# Side-chain swaps in a nanobody against a Streptomyces response regulator

The target is a response regulator receiver domain protein from Streptomyces.

Target sequence: MHDVLLVEDDDVIRTATSLGLADHGYRVTAAADGLEGLRLFRESAPDIALLDVMLPGLDGVSLAGRIRAESGVPVLLMSARSDPVDVVLGLEAGADDYVTKPYDVGVLVARVRALC

Starting nanobody, numbered sequentially along the chain: QVQLVESGGGSVQAGGSLRLSCVASGDISSFHTVGWFRQAPGKEREGVAALIIAADYEYYADSVKGRFTVSLDNAKNTVYLQMNSLKPEDTALYYCAAPKRPTYVLLKPEDYDYWGQGTQVTVSA

The two are predicted to dock like this:
């Protein structure tokens, strides 16, 4: 497992997370919104998708559902600590795991490794 | 589609300097990463430096750290590799490369999709 799709609208978080994953040997395709994320998912056929729950355009729960409808690729949600309802809805839509924002990139790498 | 063209190669004596240029046919800032690679005769292609444009982040192979610098001139749509304190072991065909998607990668050649034809650098003792 090598190719990661990251969908995260915060420029600072997206960059830091992408660099941290690349430093651990992953090839990271990054998107800033859910519609771009869906397009890149279809074009790149990643080994895992990391989705922020709160995304402009297509939200992360809806995106997880779209990905699950097309693929068995592992999906990990990244959610704010203050909204456990979105995590439940995301797992019911087909996500495999979640992390709470803010997250340590090392913890994220460990969860990516566990899902592979 | 995307074309990458290297220039600036040549022959220099050890201790000399060269600056390589990589020009893209499309908007180079649309790539998240541009990498420099090299291949000496009889050796495998190896990563030299990566510029992650989206993050303004430079990554270097240990063998060139402190001697080589990557940079972007956005107005000229060009990425440069400044090579100082050149050594005979730097002799190689130098390539620039980019992934076809907005991808963060470092120095693994298999992570790159578009490649230039290369420019020869020869460093004599």
């Amino acid at each position: 497992m090598h190719d990661v799709l990251l969908v995260e609208d915060d420029d600072v978080i997206r960059t830091a997370t992408s660099l941290g994953l690349a430093d651990h040997g992953y090839r990271v395709t990054a998107a800033a919104d859910g519609l771009e994320g869906l397009r890149l998912f279809r074009e790149s056929a990643p080994d895992i998708a990391l989705l922020d729950v709160m995304l402009p355009g297509l939200d992360g729960v809806s995106l997880a559902g779209r990905i699950r409808a097309e693929s068995g690729v592992p999906v990990l949600l990244m959610s704010a600590r203050s909204d456990p309802v979105d995590v439940v809805l995301g797992l019911e839509a087909g996500a495999d795991d979640y992390v709470t924002k803010p997250y340590d990139v090392g913890v994220l790498v460990a969860r990516v490794r566990a899902l592979c | 589609q995307v074309q990458l063209v290297e220039s600036g190669g040549g022959s220099v004596q050890a201790g000399g300097s060269l600056r390589l240029s990589c020009v893209a046919s499309g908007d180079i800032s649309s790539f998240h990463t541009v990498g420099w690679f090299r291949q000496a005769p009889g050796k495998e292609r190896e990563g030299v430096a990566a510029l992650i444009i989206a993050a303004d982040y430079e990554y270097y192979a240990d063998s060139v750290k402190g001697r080589f610098t990557v940079s972007l001139d956005n107005a000229k749509n060009t990425v440069y590799l400044q090579m100082n304190s050149l050594k005979p072991e730097d002799t190689a065909l130098y390539y620039c490369a980019a992934p076809k998607r907005p991808t963060y990668v470092l120095l693994k050649p298999e992570d790159y999709d578009y490649w230039g034809q290369g420019t020869q650098v020869t460093v004599s003792a």

Every structure and binding change here is computed by a model, and none is measured.

## The three loops at the binding site

What happens with Y104D, in the nanobody's CDR3?

Result: predicted affinity falls sharply. Y104 lies against the target's helix at T15, S18 and L19, touches A30, and makes a backbone hydrogen bond with V28 on a target strand. The mutant has no reliable bound pose. Aspartate keeps the backbone groups, but is probably too short and polar to replace the ring on this largely nonpolar patch.

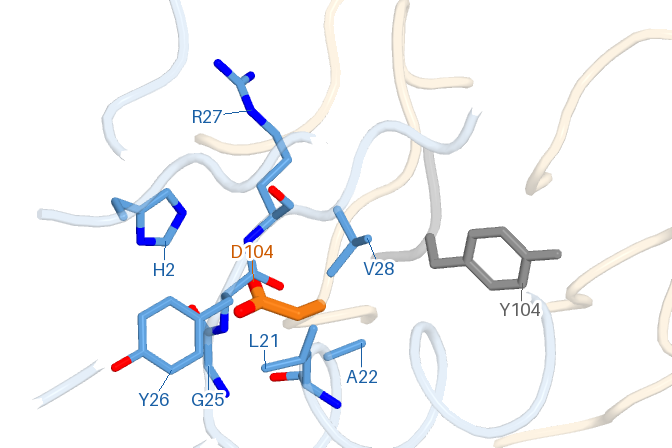
Y104D overlaid on the earlier pose near target A22, R27 and V28, with the old side chain gray, the new one orange and target residues blue. These views use one predicted model apiece and draw its polar contacts as dashes; the text follows the consensus of the predictions, so the two can differ.

How does Y57V, in CDR2, compare?

Result: it ranks about the same, so the starting design stays the running best. Y57 rests on the target's L19, which valine only grazes. In this design, losing that packing appears to cost little.

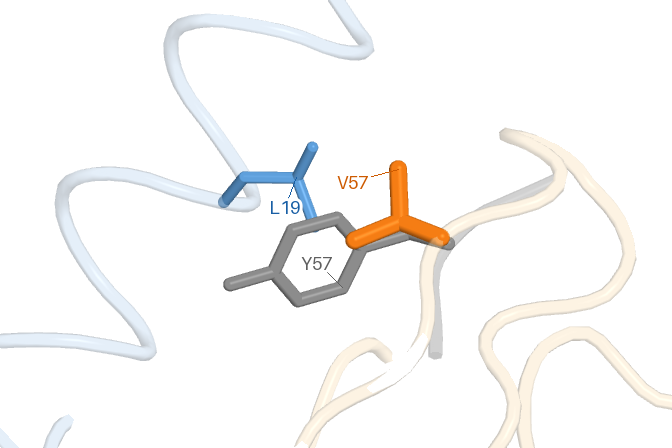
Y57V with target L19.

What does H32N do in CDR1?

Result: predicted affinity rises, and this mutant becomes the running best. H32 only brushes the target's A30, and N32 has no lasting target contact. Elsewhere, the binder's L106 gains packing on target D23, while P102 loses its backbone hydrogen bond to A30 and its packing on L40, and Y104 comes off A30. The swap may act indirectly by resettling CDR3, but these contacts do not explain the gain.

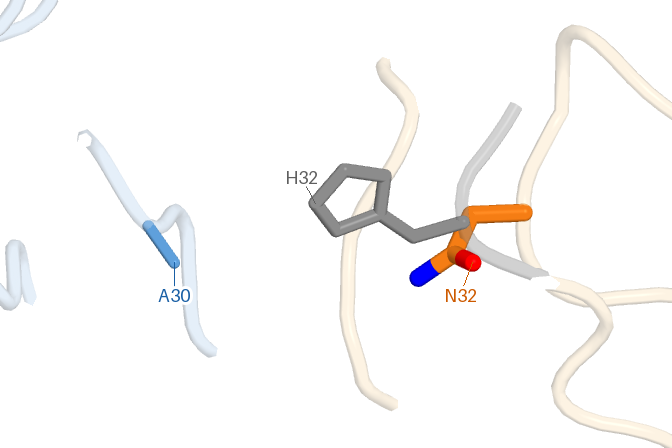
H32N with target A30.

## CDR3 along the target's strand

With N32 in place, what comes of Y104K/L106G?

Result: the mutant ranks much worse. Y104 covers the target's S18 and L19, and L106 sits on A22 and D23. With lysine and glycine there, the model cannot place the binder with confidence. Lysine trades a flat ring for a flexible, charged chain, and glycine removes a side chain and may loosen the loop. Either could contribute.

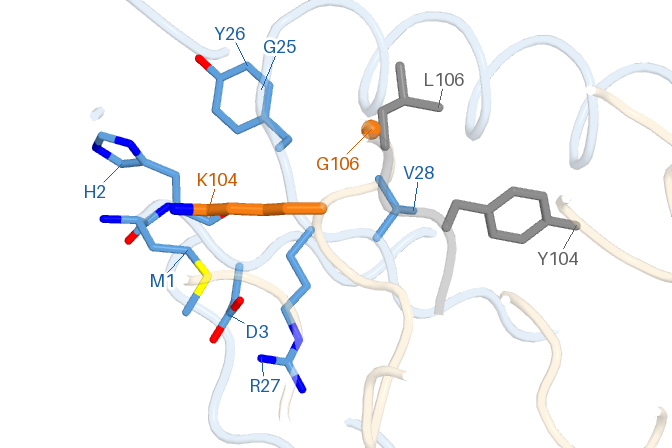
Y104K/L106G overlaid on the earlier pose near target H2, Y26, R27 and V28.

How does the CDR3 pair R101E/T103P fare?

Result: predicted affinity drops steeply, and no dependable pose remains. R101 hydrogen-bonds to the backbone of target E43 and packs against E43 and S44, while T103 lies along R27, V28 and T29. Glutamate would bring a negative charge toward E43, and proline could distort the backbone just before Y104's hydrogen bond. The pair cannot separate these explanations.

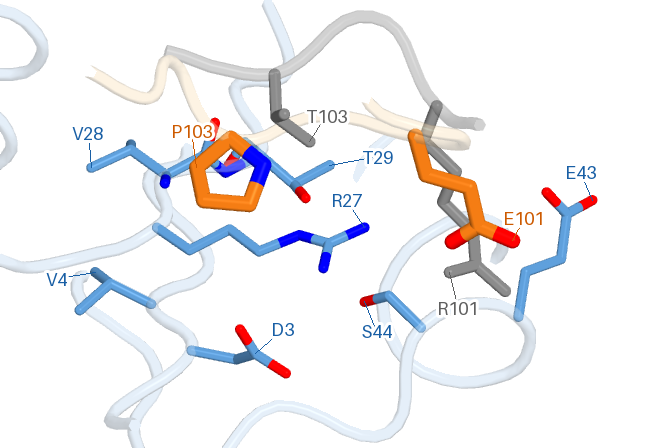
R101E/T103P overlaid on the earlier pose near target R27, V28, T29, E43 and S44.

What about D113A, near the end of CDR3?

Result: the ranking hardly moves, and the running best keeps D113. That aspartate forms a salt bridge with the target's R27, whereas alanine makes no persistent contact. The binder's D111 now pairs with R27, and T103 loses its packing there. One acidic side chain seems able to stand in for another.

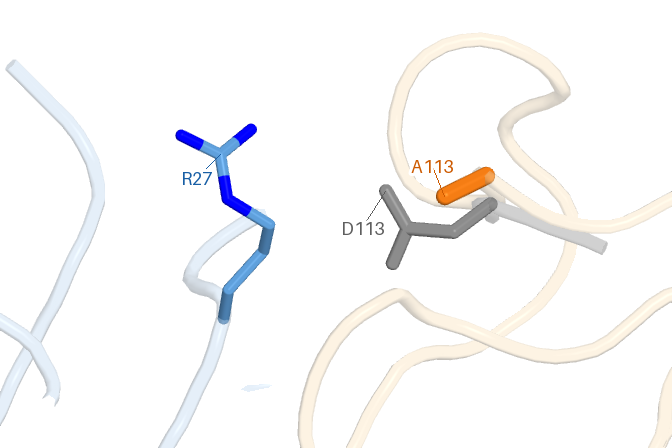
D113A with target R27.

Where does T103V/K108R, also in CDR3, take the design?

Result: it ranks better, and both swaps enter the running best. T103 touches the target's R27, V28 and T29, while V103 packs only on V28 in this model. R108 keeps lysine's hydrogen bond to the backbone of G25, in a target loop, and adds packing on that residue. Valine favors an extended backbone and may suit lying beside a strand, while arginine offers a broader surface. Neither swap is tested alone.

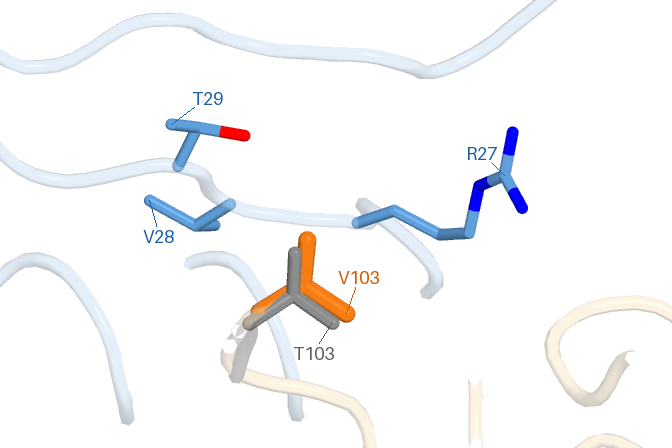
T103V with target R27, V28 and T29.

What is the effect of Y104S on this new background?

Result: there is a large fall in predicted affinity. Here Y104 packs on the target's S18, L19 and A30 and keeps its backbone bond to V28. With serine, the binding mode becomes uncertain. Serine is uncharged, so charge alone is unlikely to explain the earlier losses at this position. The missing ring is the common feature.

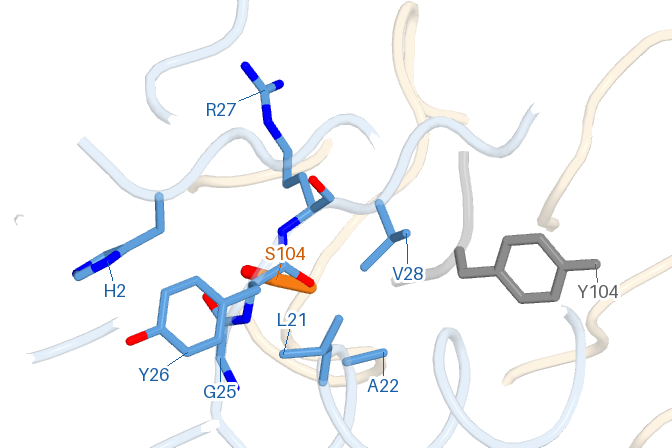
Y104S overlaid on the earlier pose near target A22, Y26, R27 and V28.

## The helix around L19

What follows from Y57F/L106A, spanning CDR2 and CDR3?

Result: predicted affinity rises, and the running best takes both swaps. F57 packs on the target's L19 as tyrosine does, while A106 keeps only a faint touch of leucine's contact with A22 and D23. The binder's I52 and Y59 gain packing on L19, and Y59 also hydrogen-bonds to its backbone. A smaller residue at 106, or the loss of the hydroxyl at 57, may let CDR2 settle closer to the helix.

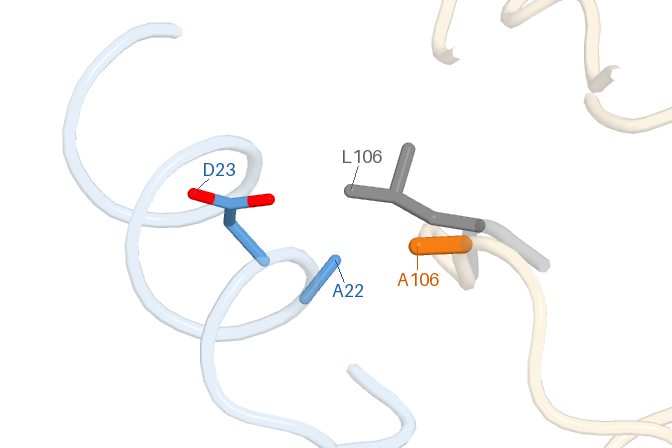
L106A with target A22 and D23.

How does the design respond to A55I/V105D, in the same two loops?

Result: it ranks far worse, with no trustworthy pose. A55 sits against the target's L19, and V105 against R27. Isoleucine may crowd the cluster around L19. Aspartate might seem a natural partner for arginine, but it gives up valine's nonpolar surface. Which swap does the damage is unresolved.

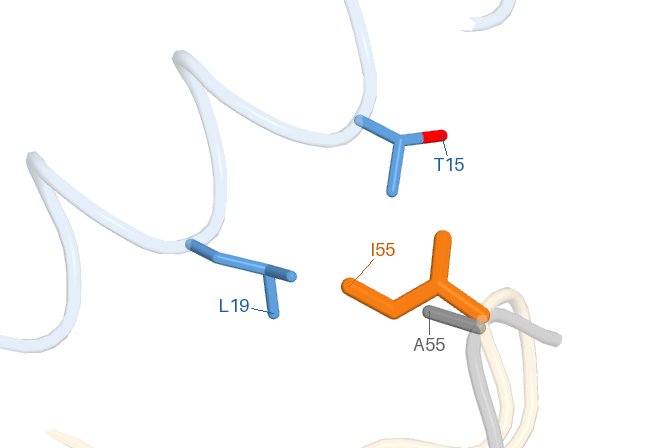
A55I overlaid on the earlier pose near target T15 and L19.

What does valine at 57 do now, as F57V?

Result: predicted affinity falls a long way. F57 packs on the target's L19, and the valine mutant has no well-defined pose. Yet Y57V makes little difference in the starting design. The swaps adopted since then may have made the interface more reliant on this ring, so tolerance in one background need not carry into another.

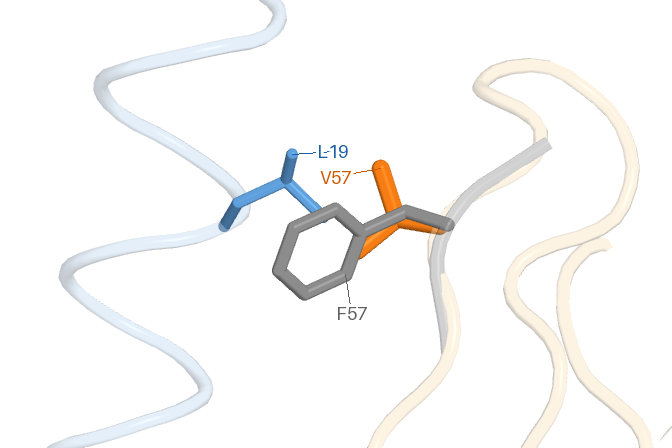
F57V overlaid on the earlier pose near target L19.

And the CDR3 pair Y104I/D113E?

Result: this mutant ranks much worse, and its placement is uncertain. Y104 supplies packing on target S18 and L19 and the backbone bond to V28, whereas D113 now scarcely reaches R27. Given the single swaps at 104, isoleucine is the likelier cause, though it is not isolated. A branched hydrophobic side chain may lack the ring's reach and shape.

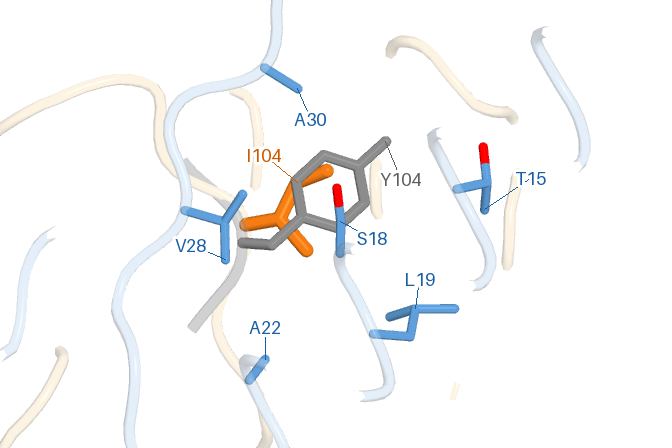
Y104I with target T15, S18, L19, A22, V28 and A30.

What happens when CDR2 carries F57R?

Result: predicted affinity drops heavily. In place of phenylalanine's contact with the target's L19, the model finds no convincing pose. Arginine is large, but flexible and charged, and leucine offers that charge no partner. Together with F57V, this suggests that the running best needs an aromatic face here.

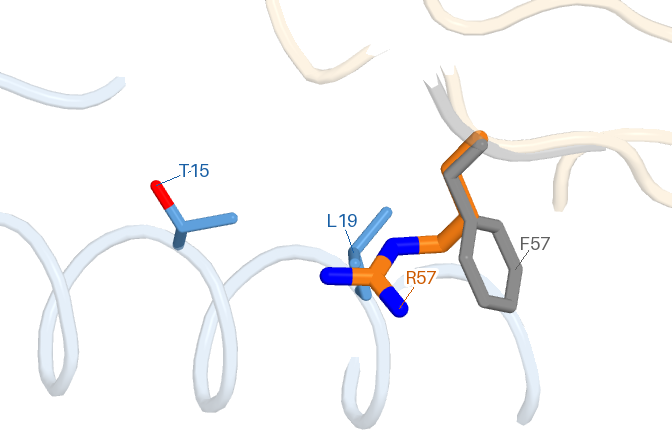
F57R overlaid on the earlier pose near target T15 and L19.

## Position 101 and the flanking helices

How does A55P/R101Q, in CDR2 and CDR3, turn out?

Result: it ranks far worse. P55 packs on the target's T15, where A55 packs on L19, and the binder's Y59 loses its L19 packing too. In the running best, R101 hydrogen-bonds to target T29 and rests on S44, despite lying near the like charge of R27. Q101 holds no stable contact. Both regions lose interactions, so either swap could be responsible.

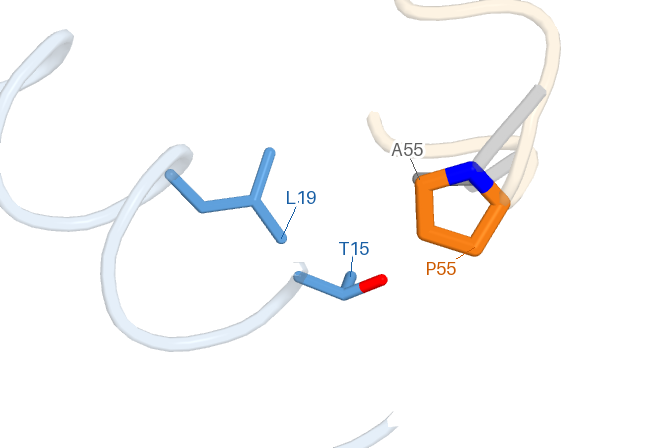
A55P with target T15 and L19.

What does R101S/V105E do to CDR3?

Result: predicted affinity falls steeply, leaving no credible pose. Serine is probably too short for R101's contacts with target T29 and S44. Glutamate replaces the valine that packs on R27. Both mutants with an acid at 105 fare poorly, although each carries a second swap.

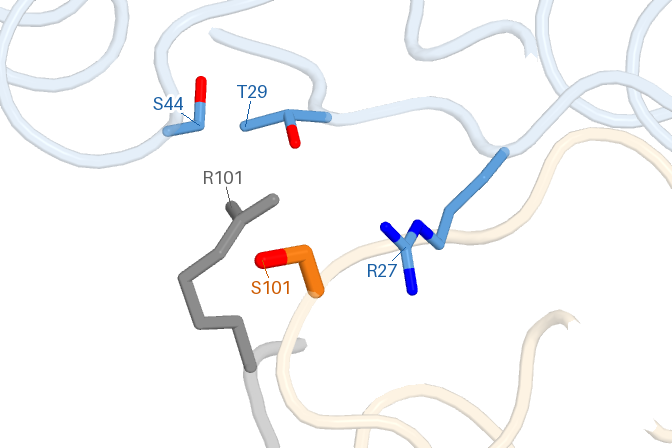
R101S overlaid on the earlier pose near target R27, T29 and S44.

And if the CDR3 pair is R101S/A106K?

Result: it ranks worse, and the running best stands. S101 loses arginine's hold on target T29 and S44. K106 packs on the target's D23 and forms a salt bridge with it, where alanine is barely in contact, but the binder's Y59 loses its packing on L19. The new charge pair evidently does not offset the losses. The milder fall than with R101S/V105E suggests that E105 is harmful, K106 partly compensates, or both.

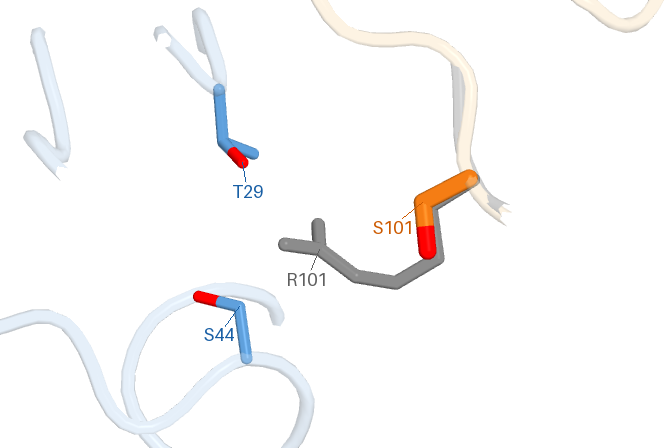
R101S with target T29 and S44.

## What this target wants

The best design overall carries H32N/Y57F/T103V/L106A/K108R. It ranks far better than the start, and its interface is predicted with confidence.

Final sequence: QVQLVESGGGSVQAGGSLRLSCVASGDISSFNTVGWFRQAPGKEREGVAALIIAADFEYYADSVKGRFTVSLDNAKNTVYLQMNSLKPEDTALYYCAAPKRPVYVALRPEDYDYWGQGTQVTVSA

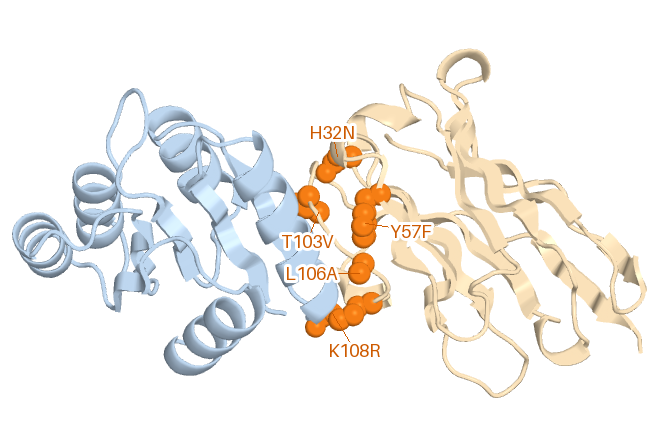
The final complex, with the target pale blue, the binder pale orange and side chains that differ from the start as orange spheres.

The predictions favor a binder that surrounds the target's L19 and runs along its R27–T29 strand. Y104 links the two, with its ring on S18 and L19 and its backbone bonded to V28. Every mutant that replaces it ranks far worse. CDR2 covers L19 with nonpolar I52, small A55, aromatic F57 and Y59, which also hydrogen-bonds to the helix backbone.

Along the strand, the favored design has compact valines at 103 and 105, with D111 against the target's R27. Long, hydrogen-bonding arginines sit on either side, R101 reaching target T29 and S44, and R108 reaching G25. Asparagine is preferred to histidine at 32, alanine is sufficient at 106 alongside F57, and D113 appears dispensable where it is swapped alone.

The predictions argue most directly against losing the ring at 104, or at 57 once the other swaps are in place. With less certainty, because the evidence comes from paired swaps, they also disfavor replacing R101, isoleucine or proline at 55, proline at 103, and an acid at 105.